# Fitting a minibinder to a fungal hypersensitive response-inducing protein

How does a helix grip a surface made largely of small, polar side chains? This site on a hypersensitive response-inducing protein from sordariomyceta mixes serines, threonines and amides with a few nonpolar groups. A binder has to cover the greasy parts while replacing the hydrogen bonds that the polar ones make with water.

Target sequence: MQFFATALLAASAVSAAAIKRDVVFSVSDFSAACIAHSTQCSYSFGVIQPGTMETTPVTCSAMVTANNDGTLPDVTDGTCENSSRTWTVTRGDAGLLFTVSQQVTPSSAQSGSYTIPSSDLTKSDAPNAAVESYTGPTAFDLQ

Starting design, a 79-residue minibinder: DSRRRFLMIWVQEAIEFIEQGNVPDAEMIELIEYIIYRMERAGVARRLAREFKRQYRRDPKDRRAWLALLRRLLAELSQ

In silico complex, binder last:
Amino acid sequence: MQFFATALLAASAVSAAAIKRDVVFSVSDFSAACIAHSTQCSYSFGVIQPGTMETTPVTCSAMVTANNDGTLPDVTDGTCENSSRTWTVTRGDAGLLFTVSQQVTPSSAQSGSYTIPSSDLTKSDAPNAAVESYTGPTAFDLQ
Amino acid sequence: DSRRRFLMIWVQEAIEFIEQGNVPDAEMIELIEYIIYRMERAGVARRLAREFKRQYRRDPKDRRAWLALLRRLLAELSQ
């Protein structure tokens, strides 16, 4: 339960305050795949702040060198077109932690995250071209 | 409360950022979108929030208009 999110849930239908985290960003057209017979992987997505005056998703992408085992690499310095938004990908035990941040003053930022579960990451069976790609939903929220 | 206090800080820094002159239009517009959202979430300055939305629809790149609105917002939050 978070103090900076709108509260949710407690009980029941009556006084529930299950703390639901605010959606910070909505992602669309998400794709991530390492390219067969290449050293490169591609990340691409659109991102928008829901509930604001913004109506057109910001486009974000990167081509990054794959891990030696053909898996999707971490990204530490992801950028977006014509935007202050940045993004990161960090592999952990549960999958890939995907985070988008937007600077809101010189000294402060807002961030939202989604953990891409390992079950949405698929390696191809091709000999000599086993590469990882994302096979889950192409739209999801960052909290 | 803390929402009002954080909004005051964000508004003051936004004024300084825009006044220093080298903010790209896209970054300024993202900042304004965020401030409007926070005003509504905090339930403060509702009349002024409508003026911010009107200005956004009229000309979101008008830096002088944004500075004037932000200064009015800061004054209201500082009461």

Every structure here is computed, and every outcome is inferred from those models without measurement. Each variant is built on the working design, the best one so far.

## L31K, E33L and Y56M

In this variant, the predicted bond with the target is far weaker than in the working design. Binder L31 originally rests on target V104, E33 beside the like-charged target E54, and Y56 on target M53. The variant has no reliable pose. Putting a charge against valine may be costly, but the replacements cannot be judged separately.

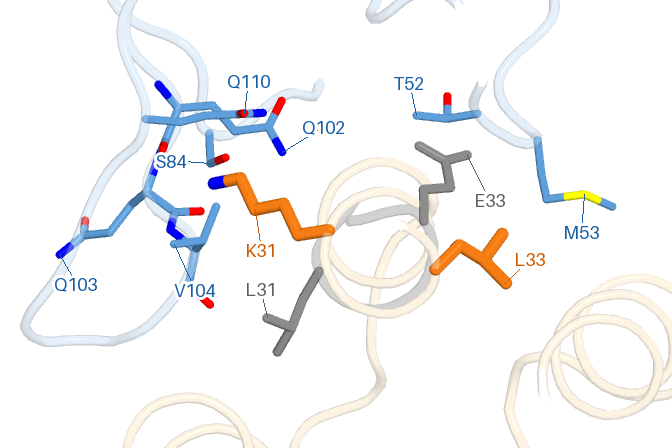
L31K and E33L on the earlier pose near target M53 and V104, with old side chains gray, new ones orange and target residues blue. In every panel, a dashed line is a polar contact in that particular model; only those that persist from model to model count as bonds in the text.

## E13Q, E33A and R41N

Against the target, this variant is predicted to perform far worse than the working design. Binder E13 normally hydrogen-bonds to target T105 and S107, and R41 forms a salt bridge with target D22. Both charges go, along with the one at 33, and no convincing complex emerges.

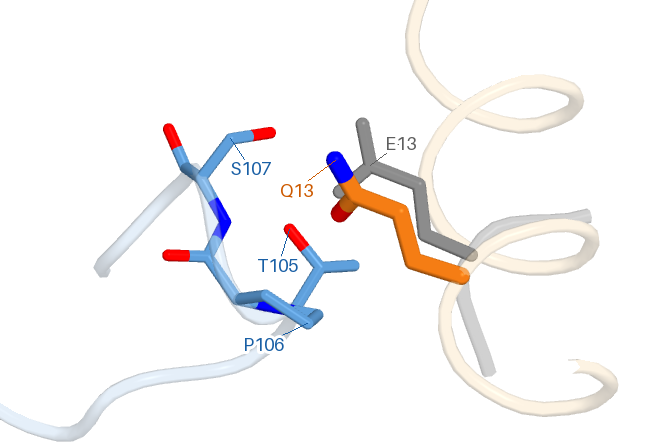
E13Q overlaid on the earlier pose, beside target T105, P106 and S107.

## E13Q

Alone, E13Q sharply reduces predicted affinity, again leaving the pose uncertain. Glutamine keeps glutamate's shape but loses its charge, which suggests that the hydroxyls of target T105 and S107 prefer a carboxylate, a stronger hydrogen-bond acceptor.

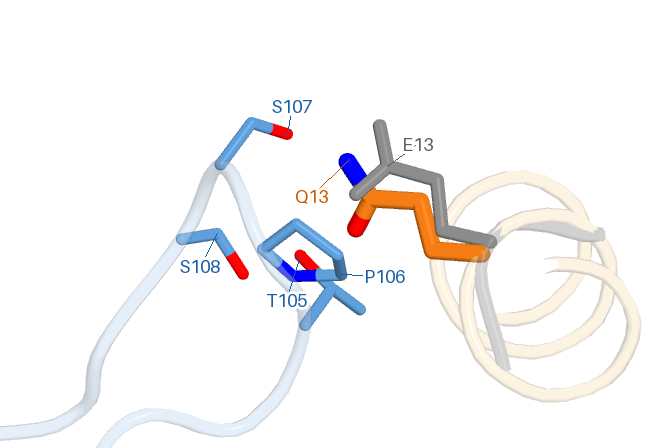
E13Q placed on the earlier pose, along target T105 to S108.

## W10Q, R41N and Y56W

These replacements are expected to weaken binding greatly. They remove the binder's W10 ring from target T105, give up the salt bridge to target D22 and enlarge the ring beside target M53. With no dependable pose, the blame cannot be divided.

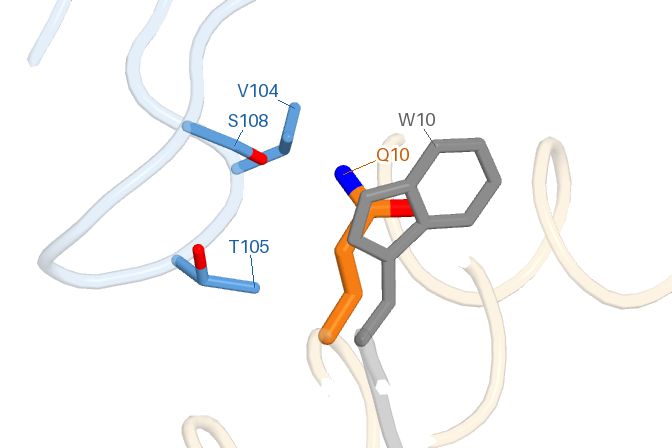
W10Q on the earlier pose, near target V104, T105 and S108.

## E13Y, E33F and R57F

The predicted outcome is a large loss of affinity. Aromatic rings displace binder E13, E33 and R57, the last of which only grazes target M53, and the variant finds no clear placement. Losing the carboxylate at 13 could be enough, given E13Q.

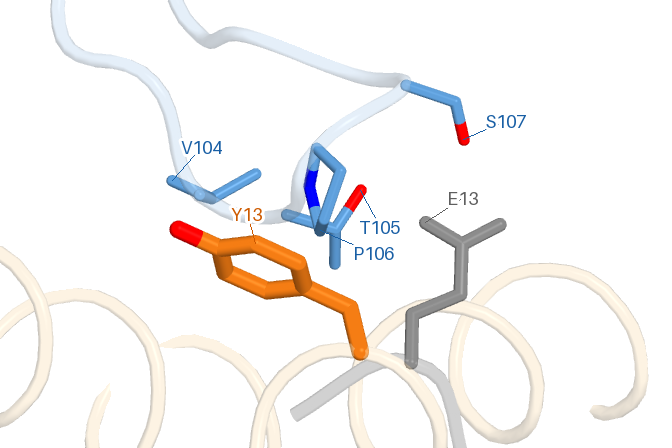
E13Y superimposed on the earlier pose, by target V104 to S107.

## Y56F

In terms of modelled binding, Y56F is a long step backward. Phenylalanine keeps the ring that lies against target M53, yet the pose becomes unreliable. The contacts do not explain why a missing hydroxyl matters so much, though the starting interface may simply be fragile.

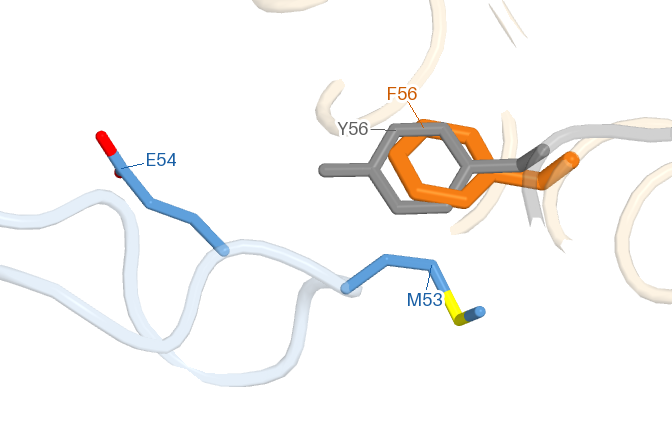
Y56F beside target M53 and E54.

## E13Q, Y34H and R41N

This variant's computed bond with the target is much weaker than the working design's, with no settled pose. Histidine offers a smaller, more polar ring where binder Y34 covers target V104 and Q110. Since E13Q is damaging alone, little can be learned about its companions.

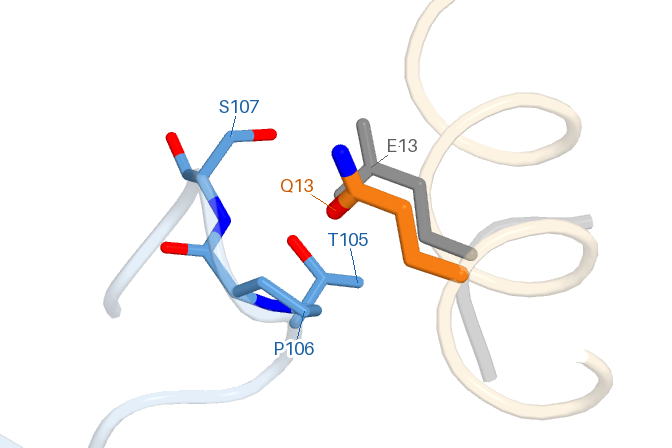
E13Q mapped onto the earlier pose, facing target T105, P106 and S107.

## E30T

The E30T variant is predicted to perform far worse against the target. Binder E30 hydrogen-bonds to the side chains of target S83 and S84 and to the S84 backbone. Short, neutral threonine probably cannot reproduce this network, and no trustworthy pose remains.

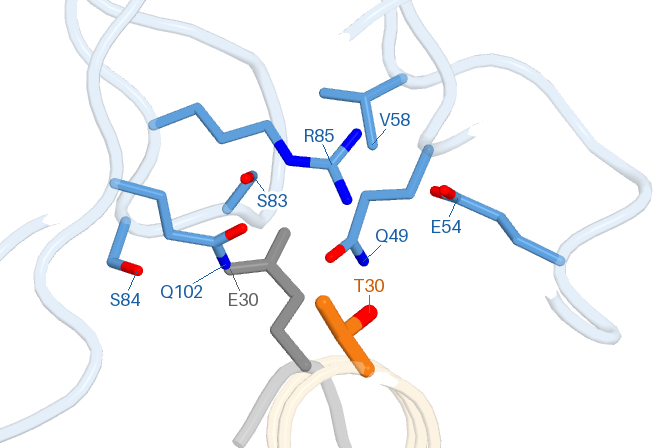
E30T near target S83, S84, R85 and Q102.

## F6K, E13D and R41K

Together, these replacements greatly reduce predicted affinity and leave the complex ill-defined. Binder F6 has no steady target contact, while the other replacements preserve charge. Aspartate may be too short to reach target T105 and S107, but this variant does not isolate it.

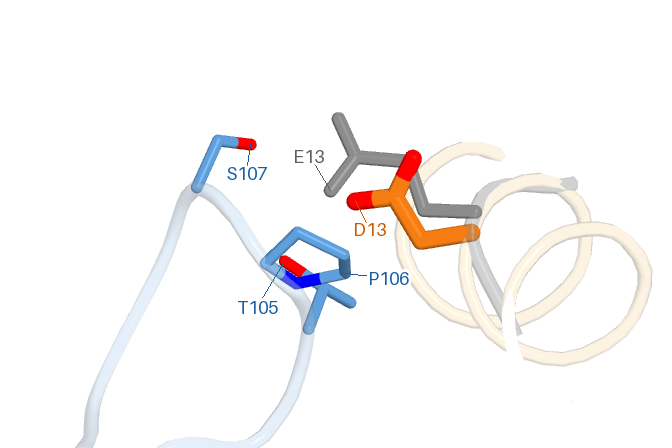
E13D laid over the earlier pose, near target T105, P106 and S107.

## K53Y

K53Y is expected to weaken binding severely. Binder K53 lies against target M53, presumably through its flexible carbon chain. A rigid ring may fit that space poorly, although without a credible pose this is conjecture.

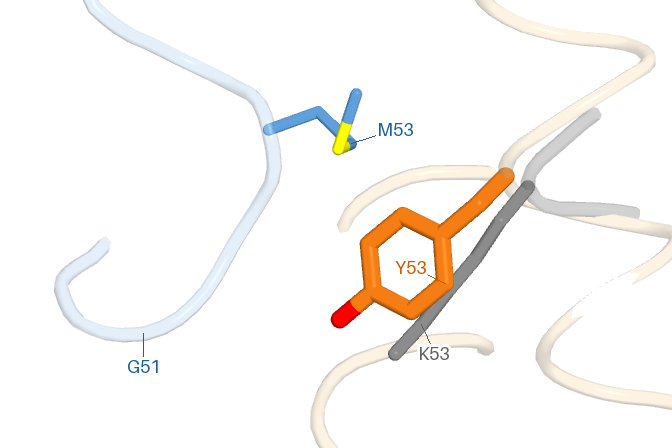
Binder K53Y beside target G51 and M53.

## E30N

For E30N, the prediction is a steep loss of affinity, with no firm pose. Asparagine can hydrogen-bond, but like threonine it probably lacks the reach and charge that suit target S83 and S84.

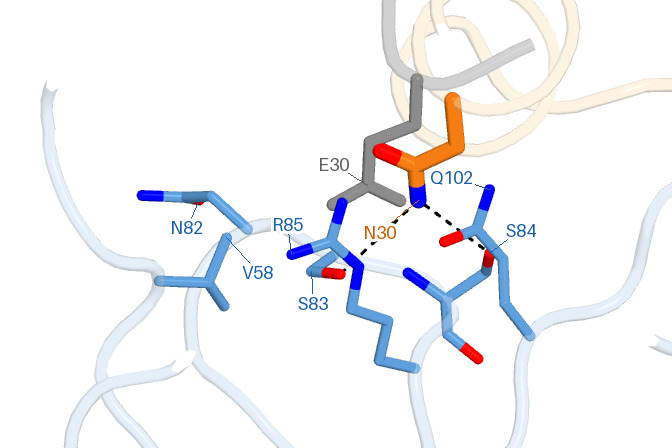
E30N near target N82 to R85 and Q102.

## A26I, L31F and E33N

In predicted binding, this variant is a large improvement, and it becomes the working design. Binder I26 extends alanine's contact with target N82 to S83. Where L31 meets only target V104, F31 spreads across Q103, V104, T105 and P106. N33 removes the likely repulsion from target E54, rests against target T52, and hydrogen-bonds to both T52 and the M53 backbone.

Nearby, binder Y34 gains contact with target T105, while E13 loses its packing on T105, E27 on S84 and E30 on S83. Broader coverage and better polar pairing plausibly outweigh those losses, but no single replacement can take the credit.

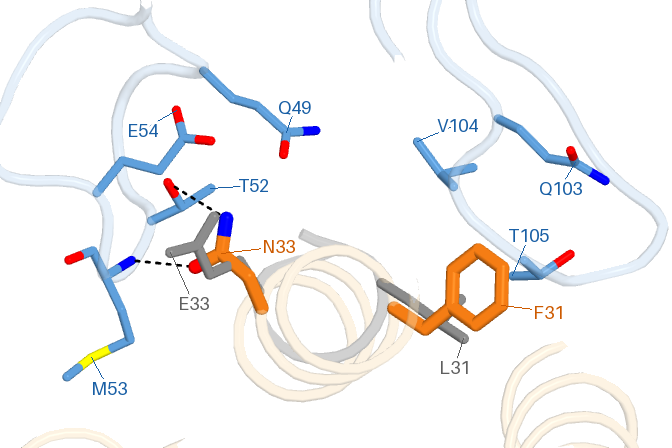
E33N and L31F with target T52 to E54 and Q103 to T105.

## E27K

With E27K, the modelled bond is far weaker than in the working design. Lysine settles against target S84, which glutamate only brushes, but binder E13 loses its packing on target P106 and F31 its contact with Q103. The charge reversal may shift the binder, buying a local contact at the expense of others.

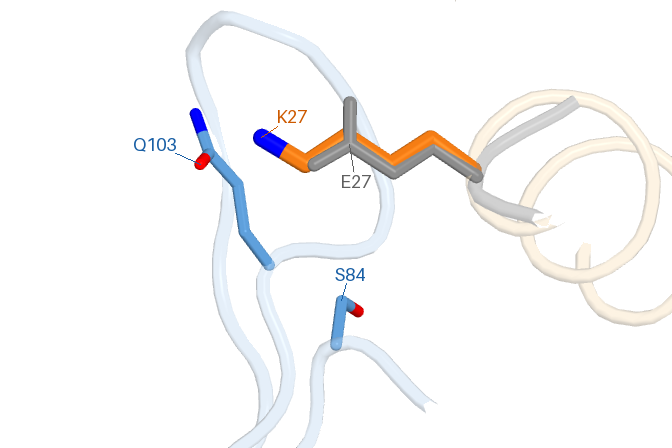
E27K near target S84 and Q103.

## A14V

Against the target, A14V is predicted to perform better than the working design, and it is carried forward. Both alanine and valine only graze target P106, but binder E30 recovers its packing on target S83. The benefit may be indirect, through a small adjustment in how the helices sit.

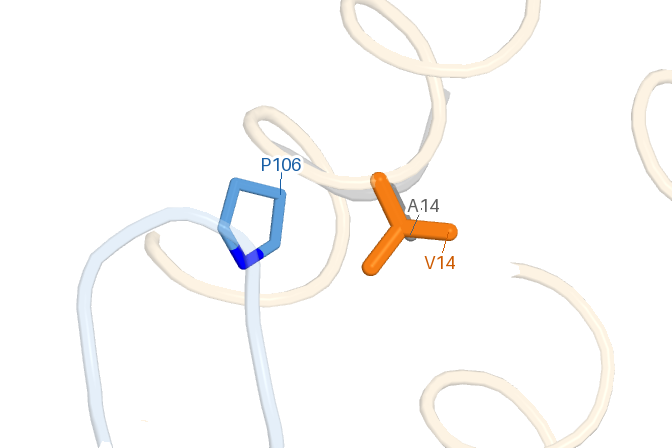
A14V beside target P106.

## V14F

V14F reduces predicted affinity, so valine stays. Despite its size, phenylalanine also makes only glancing contact with target P106. The contacts do not account for the loss, though the position may have room for only a modest side chain.

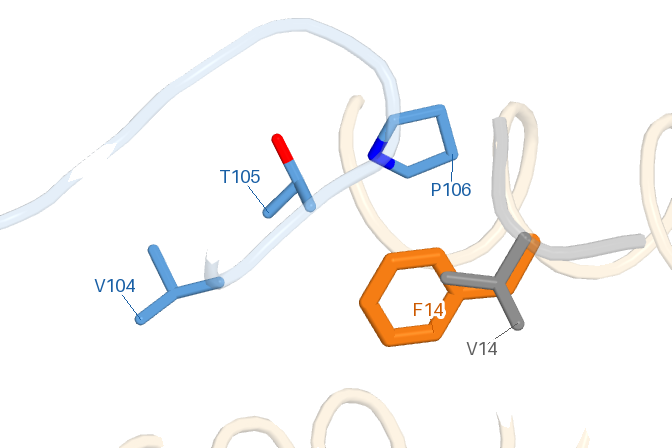
V14F near target V104, T105 and P106.

## E30N on the updated working design

Here E30N is expected to weaken binding, though the variant retains a pose. Binder N30 hydrogen-bonds to target S84 and Q102, giving up glutamate's bonds to S83 and the S84 backbone. Binder Y34 loses target Q110, while R41 regains its salt bridge with target D22. That exchange apparently fails to make up for the glutamate network.

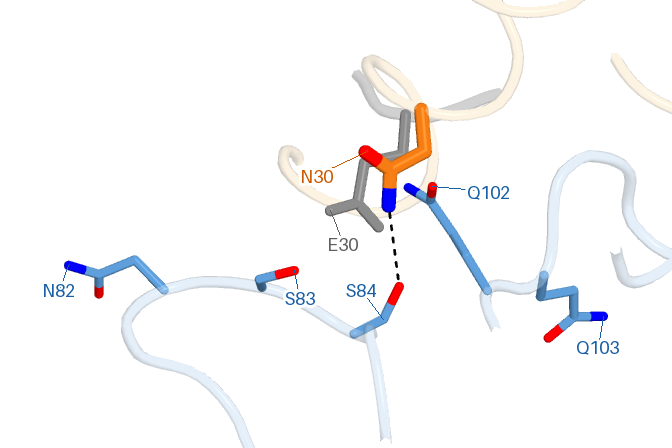
E30N with target S83, S84 and Q102.

## What this target wants

The best design carries A14V, A26I, L31F and E33N. It has a confidently modelled interface and is predicted to bind far better than the start.

Final sequence: DSRRRFLMIWVQEVIEFIEQGNVPDIEMIEFINYIIYRMERAGVARRLAREFKRQYRRDPKDRRAWLALLRRLLAELSQ

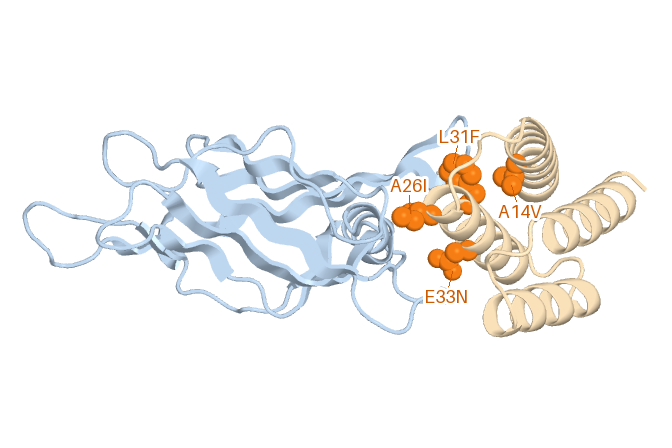
The final complex, with the target pale blue, the binder pale orange and changed side chains as orange spheres.

The predictions favor glutamates at binder positions 13 and 30, where long, charged acceptors meet target S107 and the S83–S84 loop. They favor aromatic cover over target Q103 to P106, shared among binder W10, F17, F31 and Y34, with valine at 14 on the margin. Nonpolar I26 against target N82 and S83 and a neutral amide at 33 beside target T52 are favored as a package with F31. Binder Y37 covers target G51 and T52, while I36, K53, Y56 and R57 surround target M53.

The models argue against neutralizing E13, putting short neutral residues at 30, reversing the charge at 27 or placing phenylalanine at 14. K53Y and Y56F also look unfavorable, though both are tested only on the starting design.